This case study follows one small three-helix protein as it is edited, a few residues at a time, to bind the BON domain-containing protein of a Burkholderiales bacterium. Every structure and every verdict on binding here is the output of structure prediction; nothing has been measured.

Target sequence: MNQANQLTPTPQKLREIANDIAKEAGISPGQVTIQANGNGGYTATVGGVSHSGSLKEVTDWARAEARRLAEESRSDDYGPGGM
Starting design: SLLNGPVSEAELKRLMIQLADAILDLIELAAKAKRTGKPADRRRFIRELRRVMRVFAAIRRQAARFPNKRIEEAIAQLRGDIDEVIEDA

Computed backbone of the complex, before any changes:
Amino acid sequence: MNQANQLTPTPQKLREIANDIAKEAGISPGQVTIQANGNGGYTATVGGVSHSGSLKEVTDWARAEARRLAEESRSDDYGPGGM
Amino acid sequence: SLLNGPVSEAELKRLMIQLADAILDLIELAAKAKRTGKPADRRRFIRELRRVMRVFAAIRRQAARFPNKRIEEAIAQLRGDIDEVIEDA
Repeated sequence: MNQANQLTPTPQKLREIANDIAKEAGISPGQVTIQANGNGGYTATVGGVSHSGSLKEVTDWARAEARRLAEESRSDDYGPGGM
Repeated sequence: SLLNGPVSEAELKRLMIQLADAILDLIELAAKAKRTGKPADRRRFIRELRRVMRVFAAIRRQAARFPNKRIEEAIAQLRGDIDEVIEDA
């Protein structure tokens, strides 16, 4: 098992960027997280859905997924009534 | 500043973590510049990219003095992260 995580962005920085992504999309800050895997890669989670990859890959994915989640929330009325 | 003299291995690792943080900021700046299309955002991205490249070059010079596989792997990962930003920009 590889332990490459000590030379990655700080946990505070990862949390800061994740919160910025959530704010930009208009979803709750707790809905976006980004963590180092311990294997040299990263895992982002948005609204319970996860994606793993390089730092850039997971941040790009998280940004797109957060936007999708925000749009789904605005149009997540499957019956009468609306936003 | 990185320095006319050698840094310790601990100082090098601290600088590498700071660079990793800066690369994450750079990724955000790249995404913003692409999203807004504003010349000012692109200029900020380019300025920060130049700073990151200068710091990376200095770290590589210092790392050559430490034959350490973990440092070498971290350098390669930092290089890869920067390359992805450049390739997408």

The starting design lays two of its helices on the target. Helix 1 does most of the work. Its K13, M16 and I17 pack on target L7, A20 and D21 meet the target loop T8–T10, and L24 sits among target P9, K13, L14, I17 and L55. Further along, D25 forms a salt bridge with target K13, and R35 forms one with target E24. Helix 3 adds A74 on target L7, Q77 at G40, and E84 and D88 around K56. Helix 2 makes no listed contact. Each variant below is built on the best design so far, called the parent.

### K69P and E73T

Should K69P and E73T be made together, recognition of the target is predicted to improve. Both edits carry forward. Neither position, on helix 3, has a steady target contact before or after. The one recorded gain is at neighboring R70, whose side chain now H-bonds to the backbone of target N5. The contacts do not show which edit matters, or why.

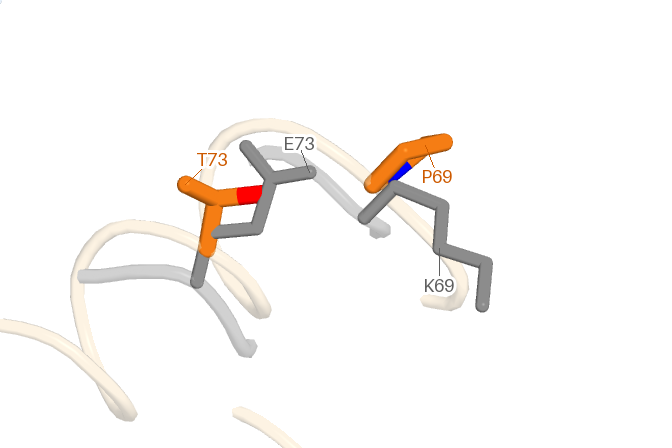
Close-up of K69P and E73T, old side chains gray and new ones orange; no target residue (blue) is close enough to be drawn. Each close-up shows one of several predicted models, with close polar atoms joined by dashes; a bond that most other predictions lack is treated as absent in the text.

### L24R

Computationally, the binder carrying L24R binds far less favorably than the parent, which stays as it was. In the parent, L24 on helix 1 packs on target P9, K13, L14, I17 and L55. With arginine, the prediction no longer settles on a reliable arrangement, so there are no new contacts to compare. A likely reason is that a charged side chain suits this largely nonpolar surface poorly, with target K13 also positive.

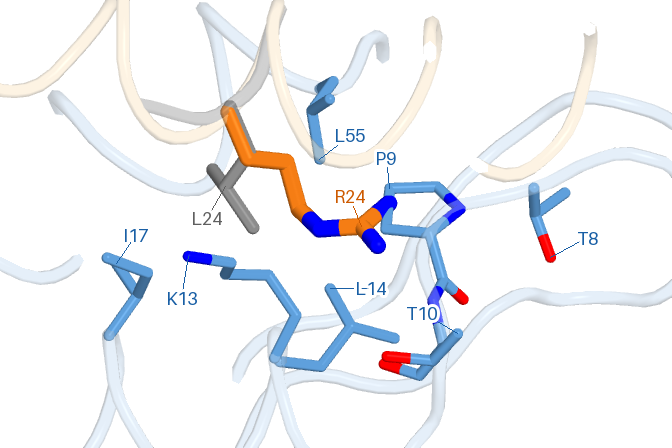
L24R laid onto the earlier design's pose, near target T8, P9, T10, K13, L14, I17 and L55.

### D21N

With the parent as the baseline, D21N raises computed affinity for the target, and the edit is kept. D21, on helix 1, H-bonds both to target T10's backbone and to T10 itself, and packs on T10 and K13. N21 keeps the backbone H-bond and the K13 packing but loses the rest. Binder E28 also no longer sits close to the like charge of target E24. Asparagine may help by staying polar without adding negative charge, though the contacts alone, being fewer, do not explain the gain.

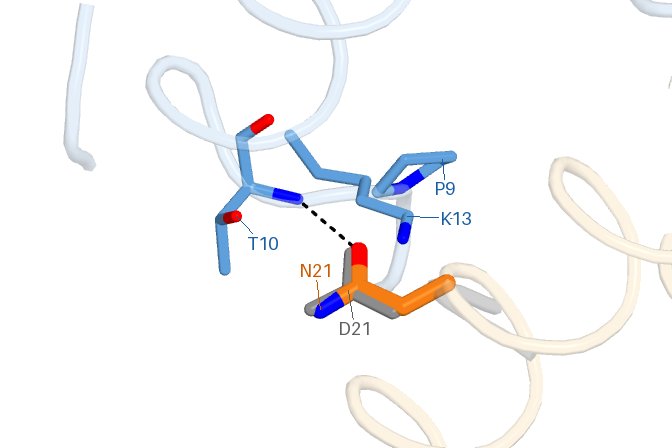
Close-up of D21N beside target P9, T10 and K13.

### L24F and A31L

Summary for L24F with A31L: a large predicted setback, so neither is kept. L24 fills the pocket described above, while A31, further along helix 1, packs on target R63. No dependable pose emerges for the double variant, and the two edits cannot be separated. Both enlarge a side chain that already lies against the target, so crowding is a plausible cause.

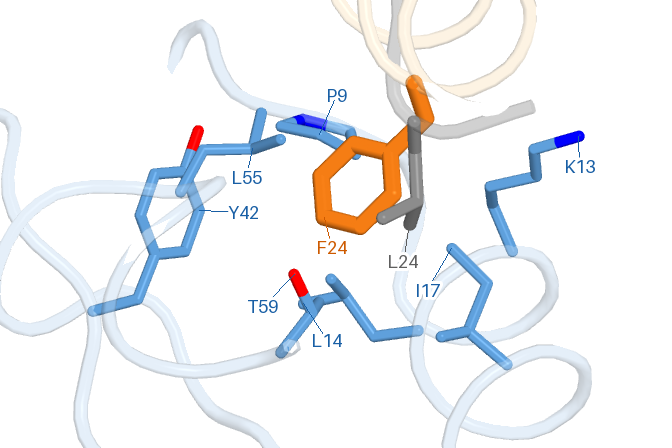
Close-up of L24F among target P9, K13, L14, I17, Y42, L55 and T59.

### D25G, E28Q and A74L

Should D25G, E28Q and A74L be made together, recognition of the target is predicted to deteriorate; the parent stands. G25 gives up the salt bridge with target K13 and keeps only a marginal contact there. Q28 replaces a glutamate close to the like charge of target D20, and gains packing on I17 and an H-bond to R63. L74 still packs on target L7, joined by binder L78, while binder K13 leaves it. Losing the salt bridge is the clearest cost, but the trial does not isolate it.

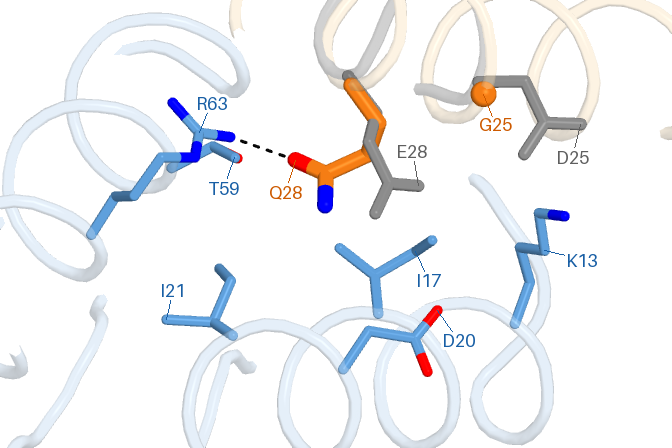
Close-up of D25G and E28Q near target K13, I17, D20, I21, T59 and R63.

### I17N, N21T and D81Y

Computationally, the binder carrying I17N, N21T and D81Y binds far less favorably than the parent, and all three are dropped. In the parent, I17 packs on target L7, N21 H-bonds to the backbone of T10, and D81 on helix 3 only grazes L55. The variant has no trustworthy pose. I17N puts a polar amide where a greasy side chain met leucine, which may contribute, but the blame cannot be divided.

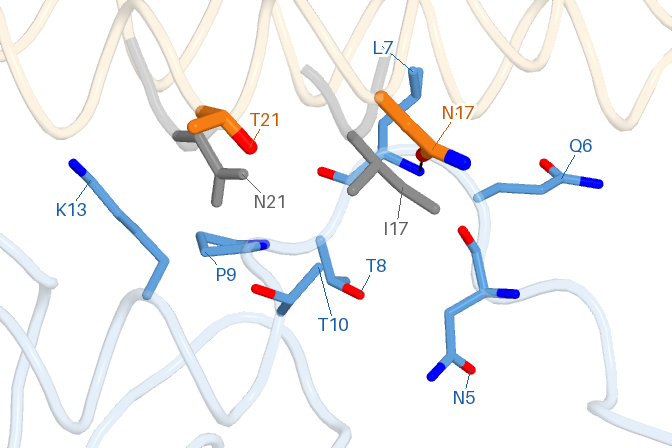
Close-up of I17N and N21T near target N5, Q6, L7, T8, P9, T10 and K13.

### A20L and R70N

With the parent as the baseline, A20L and R70N keep computed affinity for the target about level, and neither is carried forward. A20 packs on target T8 and P9; L20 reaches L7 and L55 as well. N70 exchanges R70's packing on target N5 for an H-bond to it. Elsewhere, Q77 and L78 gain contacts with target L7 while binder K13 and I17 lose theirs, and L24 leaves L14. The larger side chain seems to buy new contacts at the expense of old ones.

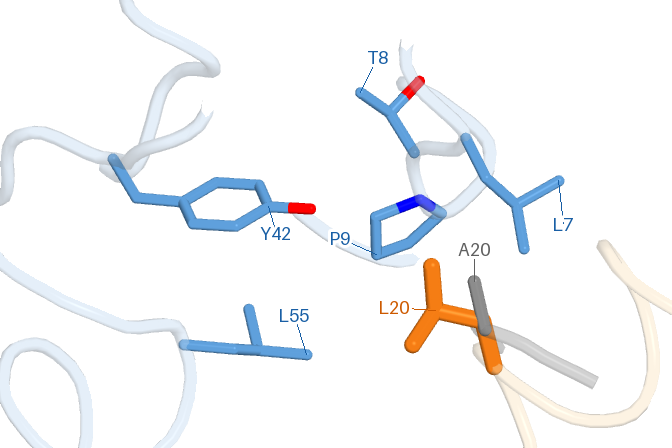
Close-up of A20L near target L7, T8, P9, Y42 and L55.

### M16E and E28Q

Summary for M16E with E28Q: a predicted setback, and the parent is unchanged. Both M16 and E16 pack on target L7, but glutamate brings a charge to a nonpolar partner, a plausible weakness. Q28 again packs on target I17 and H-bonds to R63. Around them, binder K13, I17 and A74 all lose target L7, while A20 and the side chain of Q77 pick up contacts with it. The share owed to each edit is unknown.

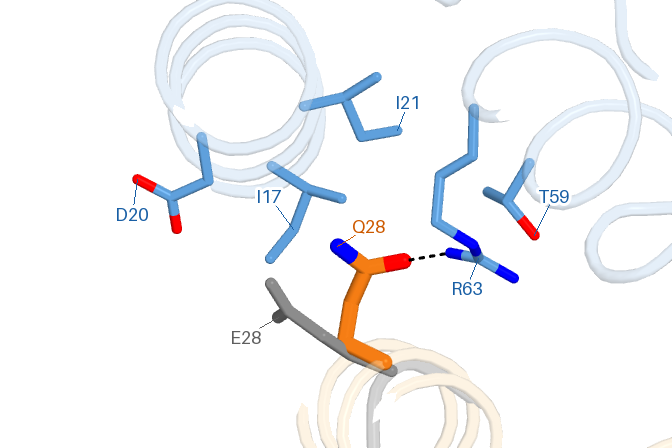
Close-up of E28Q near target I17, D20, I21, T59 and R63.

### K13L, I71W and Q77Y

Should K13L, I71W and Q77Y be made together, recognition of the target is expected to deteriorate, so the parent remains. L13 still packs on target L7, as K13 did. W71 only skims L7, despite its size. Y77 improves on Q77's faint touch at G40, packing there and H-bonding to the backbone of target N39. Yet binder I17 loses its packing on L7. Perhaps the bulkier side chains disturb the fit around that leucine; no single edit can be blamed.

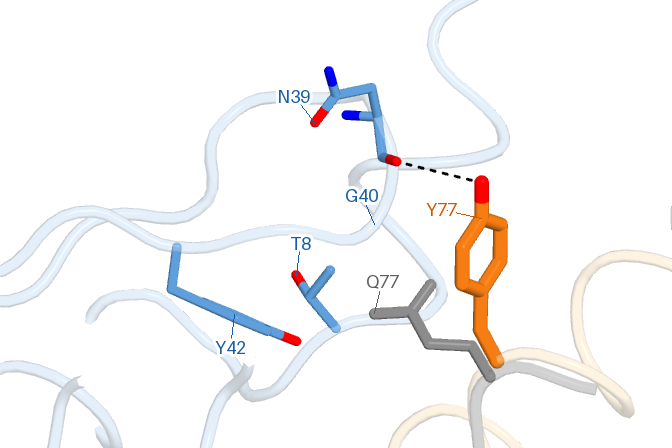
Close-up of Q77Y near target T8, N39, G40 and Y42.

### M16Y and Q77S

Computationally, the binder carrying M16Y and Q77S binds far less favorably than the parent, and both edits are set aside. Y16 keeps M16's packing on target L7 and adds an H-bond to that residue's backbone. S77, like Q77, makes only slight contact with G40. On paper nothing is lost, so the listed contacts do not account for so large a drop.

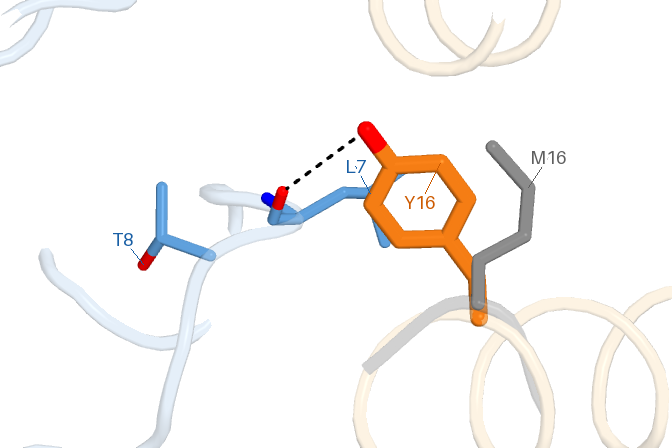
Close-up of M16Y near target L7 and T8.

### G80S

With the parent as the baseline, G80S keeps computed affinity for the target at about the same level; the parent keeps its glycine. Position 80, on helix 3, has no steady target contact with either residue. A small change away from the interface would be expected to matter little.

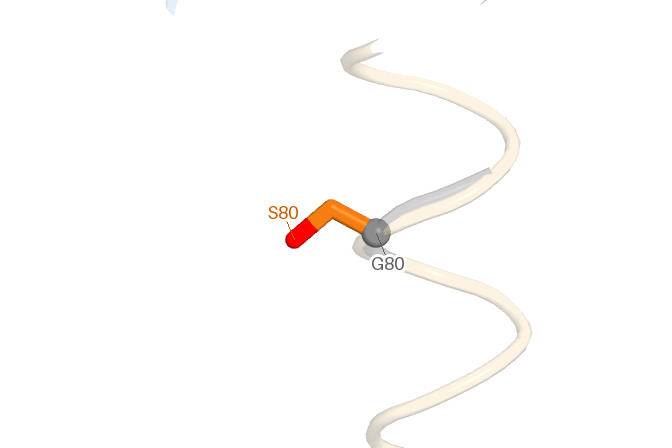
Close-up of G80S, with no target residue close enough to be drawn.

### E28M, R70Q and I75V

Summary for E28M, R70Q and I75V: a predicted improvement, and all three edits join the parent. E28 sat close to the like charge of target D20; M28 instead packs on I17, I21 and R63. Q70 trades R70's packing on target N5 for packing on Q3 and L7, plus an H-bond to Q3's backbone. V75, like I75, has no steady contact. L24 gives up target P9 and K13. An uncharged, flexible side chain at 28 plausibly suits the nonpolar isoleucines, but the three edits were not tested apart.

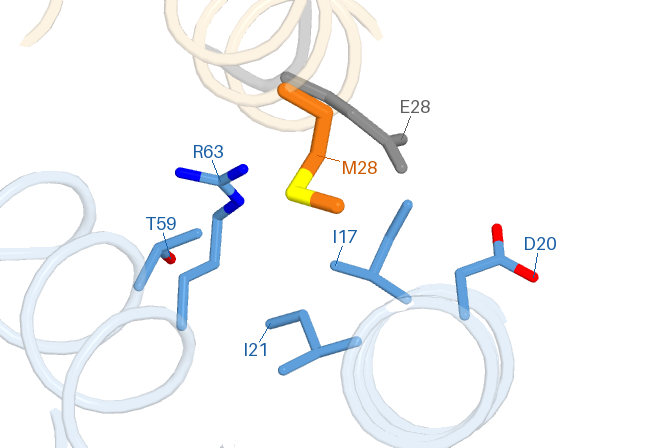
Close-up of E28M near target I17, D20, I21, T59 and R63.

### N21L

Should N21L be made, recognition of the target is predicted to deteriorate sharply, so N21 stays. This edit stands alone. L21 packs on target P9 and K13, but the H-bond to the backbone of T10 is gone. Nearby, L24 exchanges L14 for P9, I27 leaves T59, and M28 leaves R63. Leucine's side chain cannot H-bond, which probably matters here.

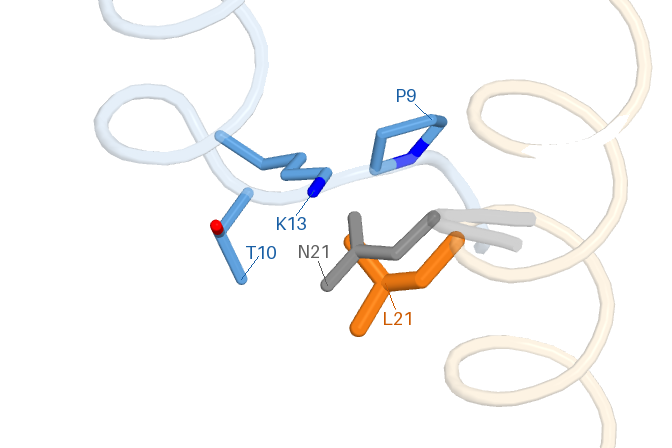
Close-up of N21L near target P9, T10 and K13.

### A20F, L24Y and Q77N

Computationally, the binder carrying A20F, L24Y and Q77N binds far less favorably than the parent, which is retained. F20 packs on target P9, K13, I17 and L55, more partners than A20 had. Y24 keeps I17 and T59 but loses L14 and L55. N77 still makes only faint contacts. Meanwhile N21 loses its H-bond to T10's backbone, and D25 its salt bridge with target K13. Two large aromatic side chains may push helix 1 out of its best fit.

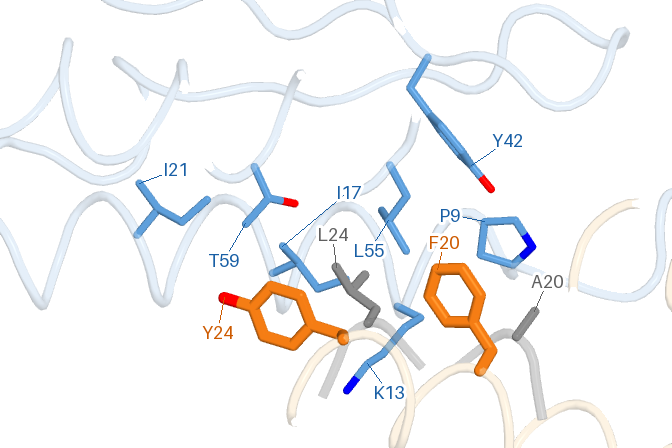
Close-up of A20F and L24Y near target P9, K13, I17, I21, Y42, L55 and T59.

### M28E, D81P and V85P

With the parent as the baseline, M28E, D81P and V85P greatly lower computed affinity for the target, and none is kept. E28 still packs on target I17 and forms a salt bridge with R63, but loses I21. P81 and P85 lose the marginal touches that D81 and V85 made on L55 and K56. Proline is a poor fit within a helix, so the pair may distort helix 3, though M28E could also contribute.

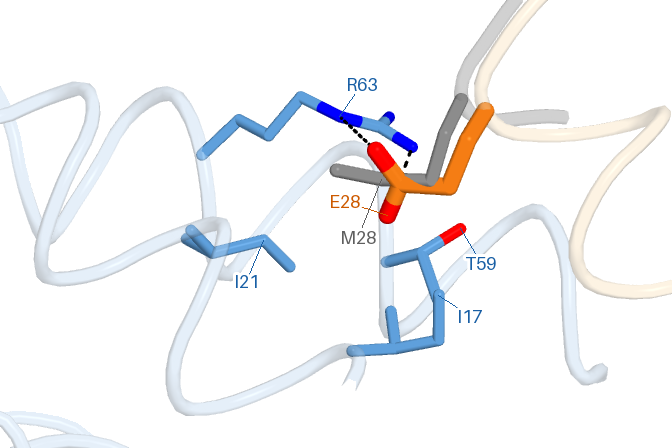
Close-up of M28E near target I17, I21, T59 and R63.

### A57R and D81H

Summary for A57R with D81H: a neutral change by prediction, so the parent stays as it was. Position 57, on helix 2, has no steady target contact either way. H81 packs on target L55, where D81 only brushed it, and L24 regains P9. These modest gains bring no predicted advantage, for reasons the contacts leave open.

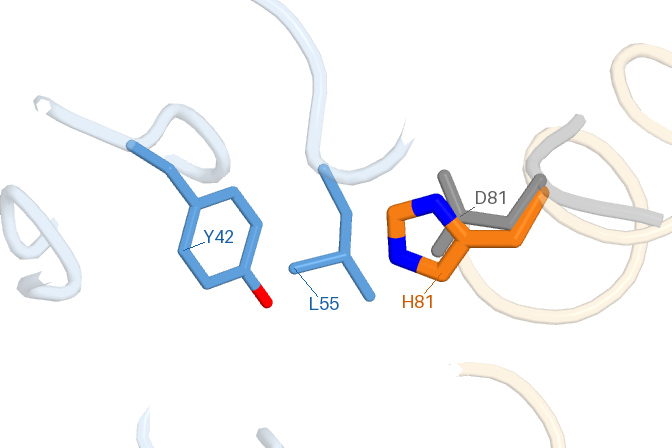
Close-up of D81H near target Y42 and L55.

### K13R, A20D and A31I

Should K13R, A20D and A31I be made together, recognition of the target is predicted to deteriorate badly; the parent holds. In it, binder K13 packs on target L7, A20 on T8 and P9, and A31 on R63. The variant yields no reliable pose. A20D puts a charge against proline, and A31I adds bulk, either of which could hurt, but the edits are not separated.

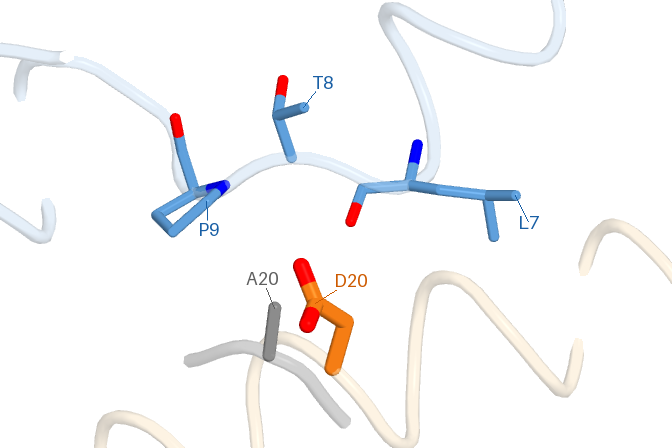
Close-up of A20D near target L7, T8 and P9.

### K13M, A20R and L24F

Computationally, the binder carrying K13M, A20R and L24F binds far less favorably than the parent, and all three are rejected. M13 scarcely meets target L7. R20 packs on L7, P9 and L55 and H-bonds to Y42; F24 packs on P9, L14, I17, Y42 and L55. Even so, N21 loses its H-bond to T10's backbone. As with the earlier aromatic pair, added bulk may cost the fit at N21.

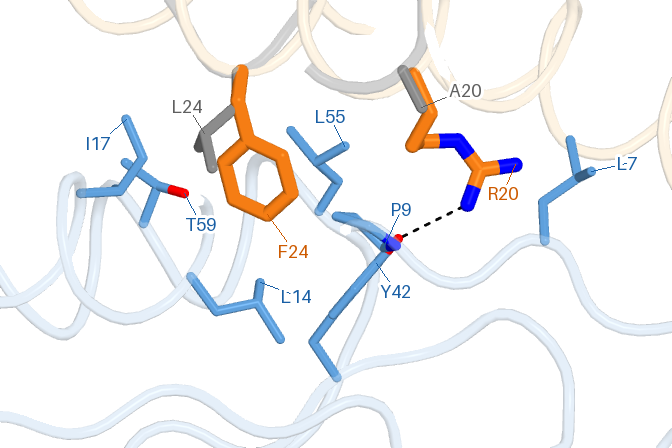
Close-up of A20R and L24F near target L7, P9, L14, I17, Y42, L55 and T59.

### The final design

The best design is the parent left standing: the start plus K69P, E73T, D21N, E28M, R70Q and I75V. It is predicted to bind far better than the start, with a confident interface.

Final design: SLLNGPVSEAELKRLMIQLANAILDLIMLAAKAKRTGKPADRRRFIRELRRVMRVFAAIRRQAARFPNPQIETAVAQLRGDIDEVIEDA

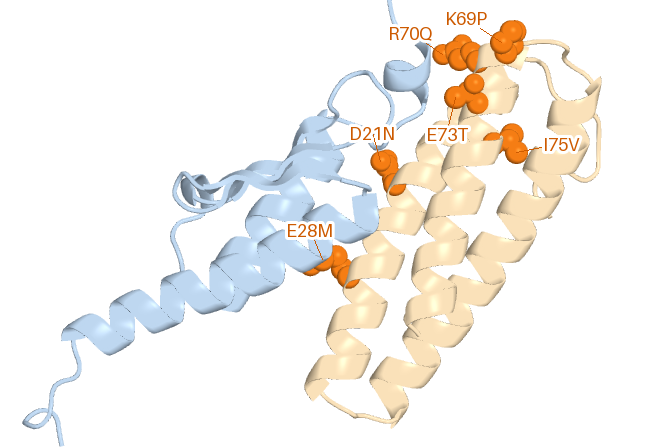
The whole final complex, target pale blue and binder pale orange, with the side chains that differ from the start as orange spheres.

### What this target wants from a binder

The predictions favor a helix 1 that is nonpolar at its center and polar at chosen points. Position 24 wants leucine: arginine alone fails badly, and phenylalanine and tyrosine fail in company. Position 21 wants asparagine, which reaches the backbone of target T10; aspartate does less well, and leucine alone is far worse. Position 20 is best kept small. Leucine is tolerated, while variants with phenylalanine, aspartate or arginine there all fall sharply.

At position 28, methionine appears in an improvement, and glutamine and glutamate only in setbacks, always alongside other edits. An uncharged, mostly nonpolar side chain against target I17 and I21 is therefore a reasonable but unproven preference. Keeping D25 opposite target K13, and a nonpolar I17 against L7, is likewise supported only by combined trials, as is leaving K13, M16 and A31 alone.

Helix 3 plays a supporting part, with Q70 at target Q3 and L7, A74 at L7, and E84 and D88 at K56. Proline at 69 sits within an improved pair, but prolines at 81 and 85 are best avoided.

Above all, the predictions warn against counting contacts. Several variants gain packing or an H-bond and still fare worse, often as established contacts nearby are lost.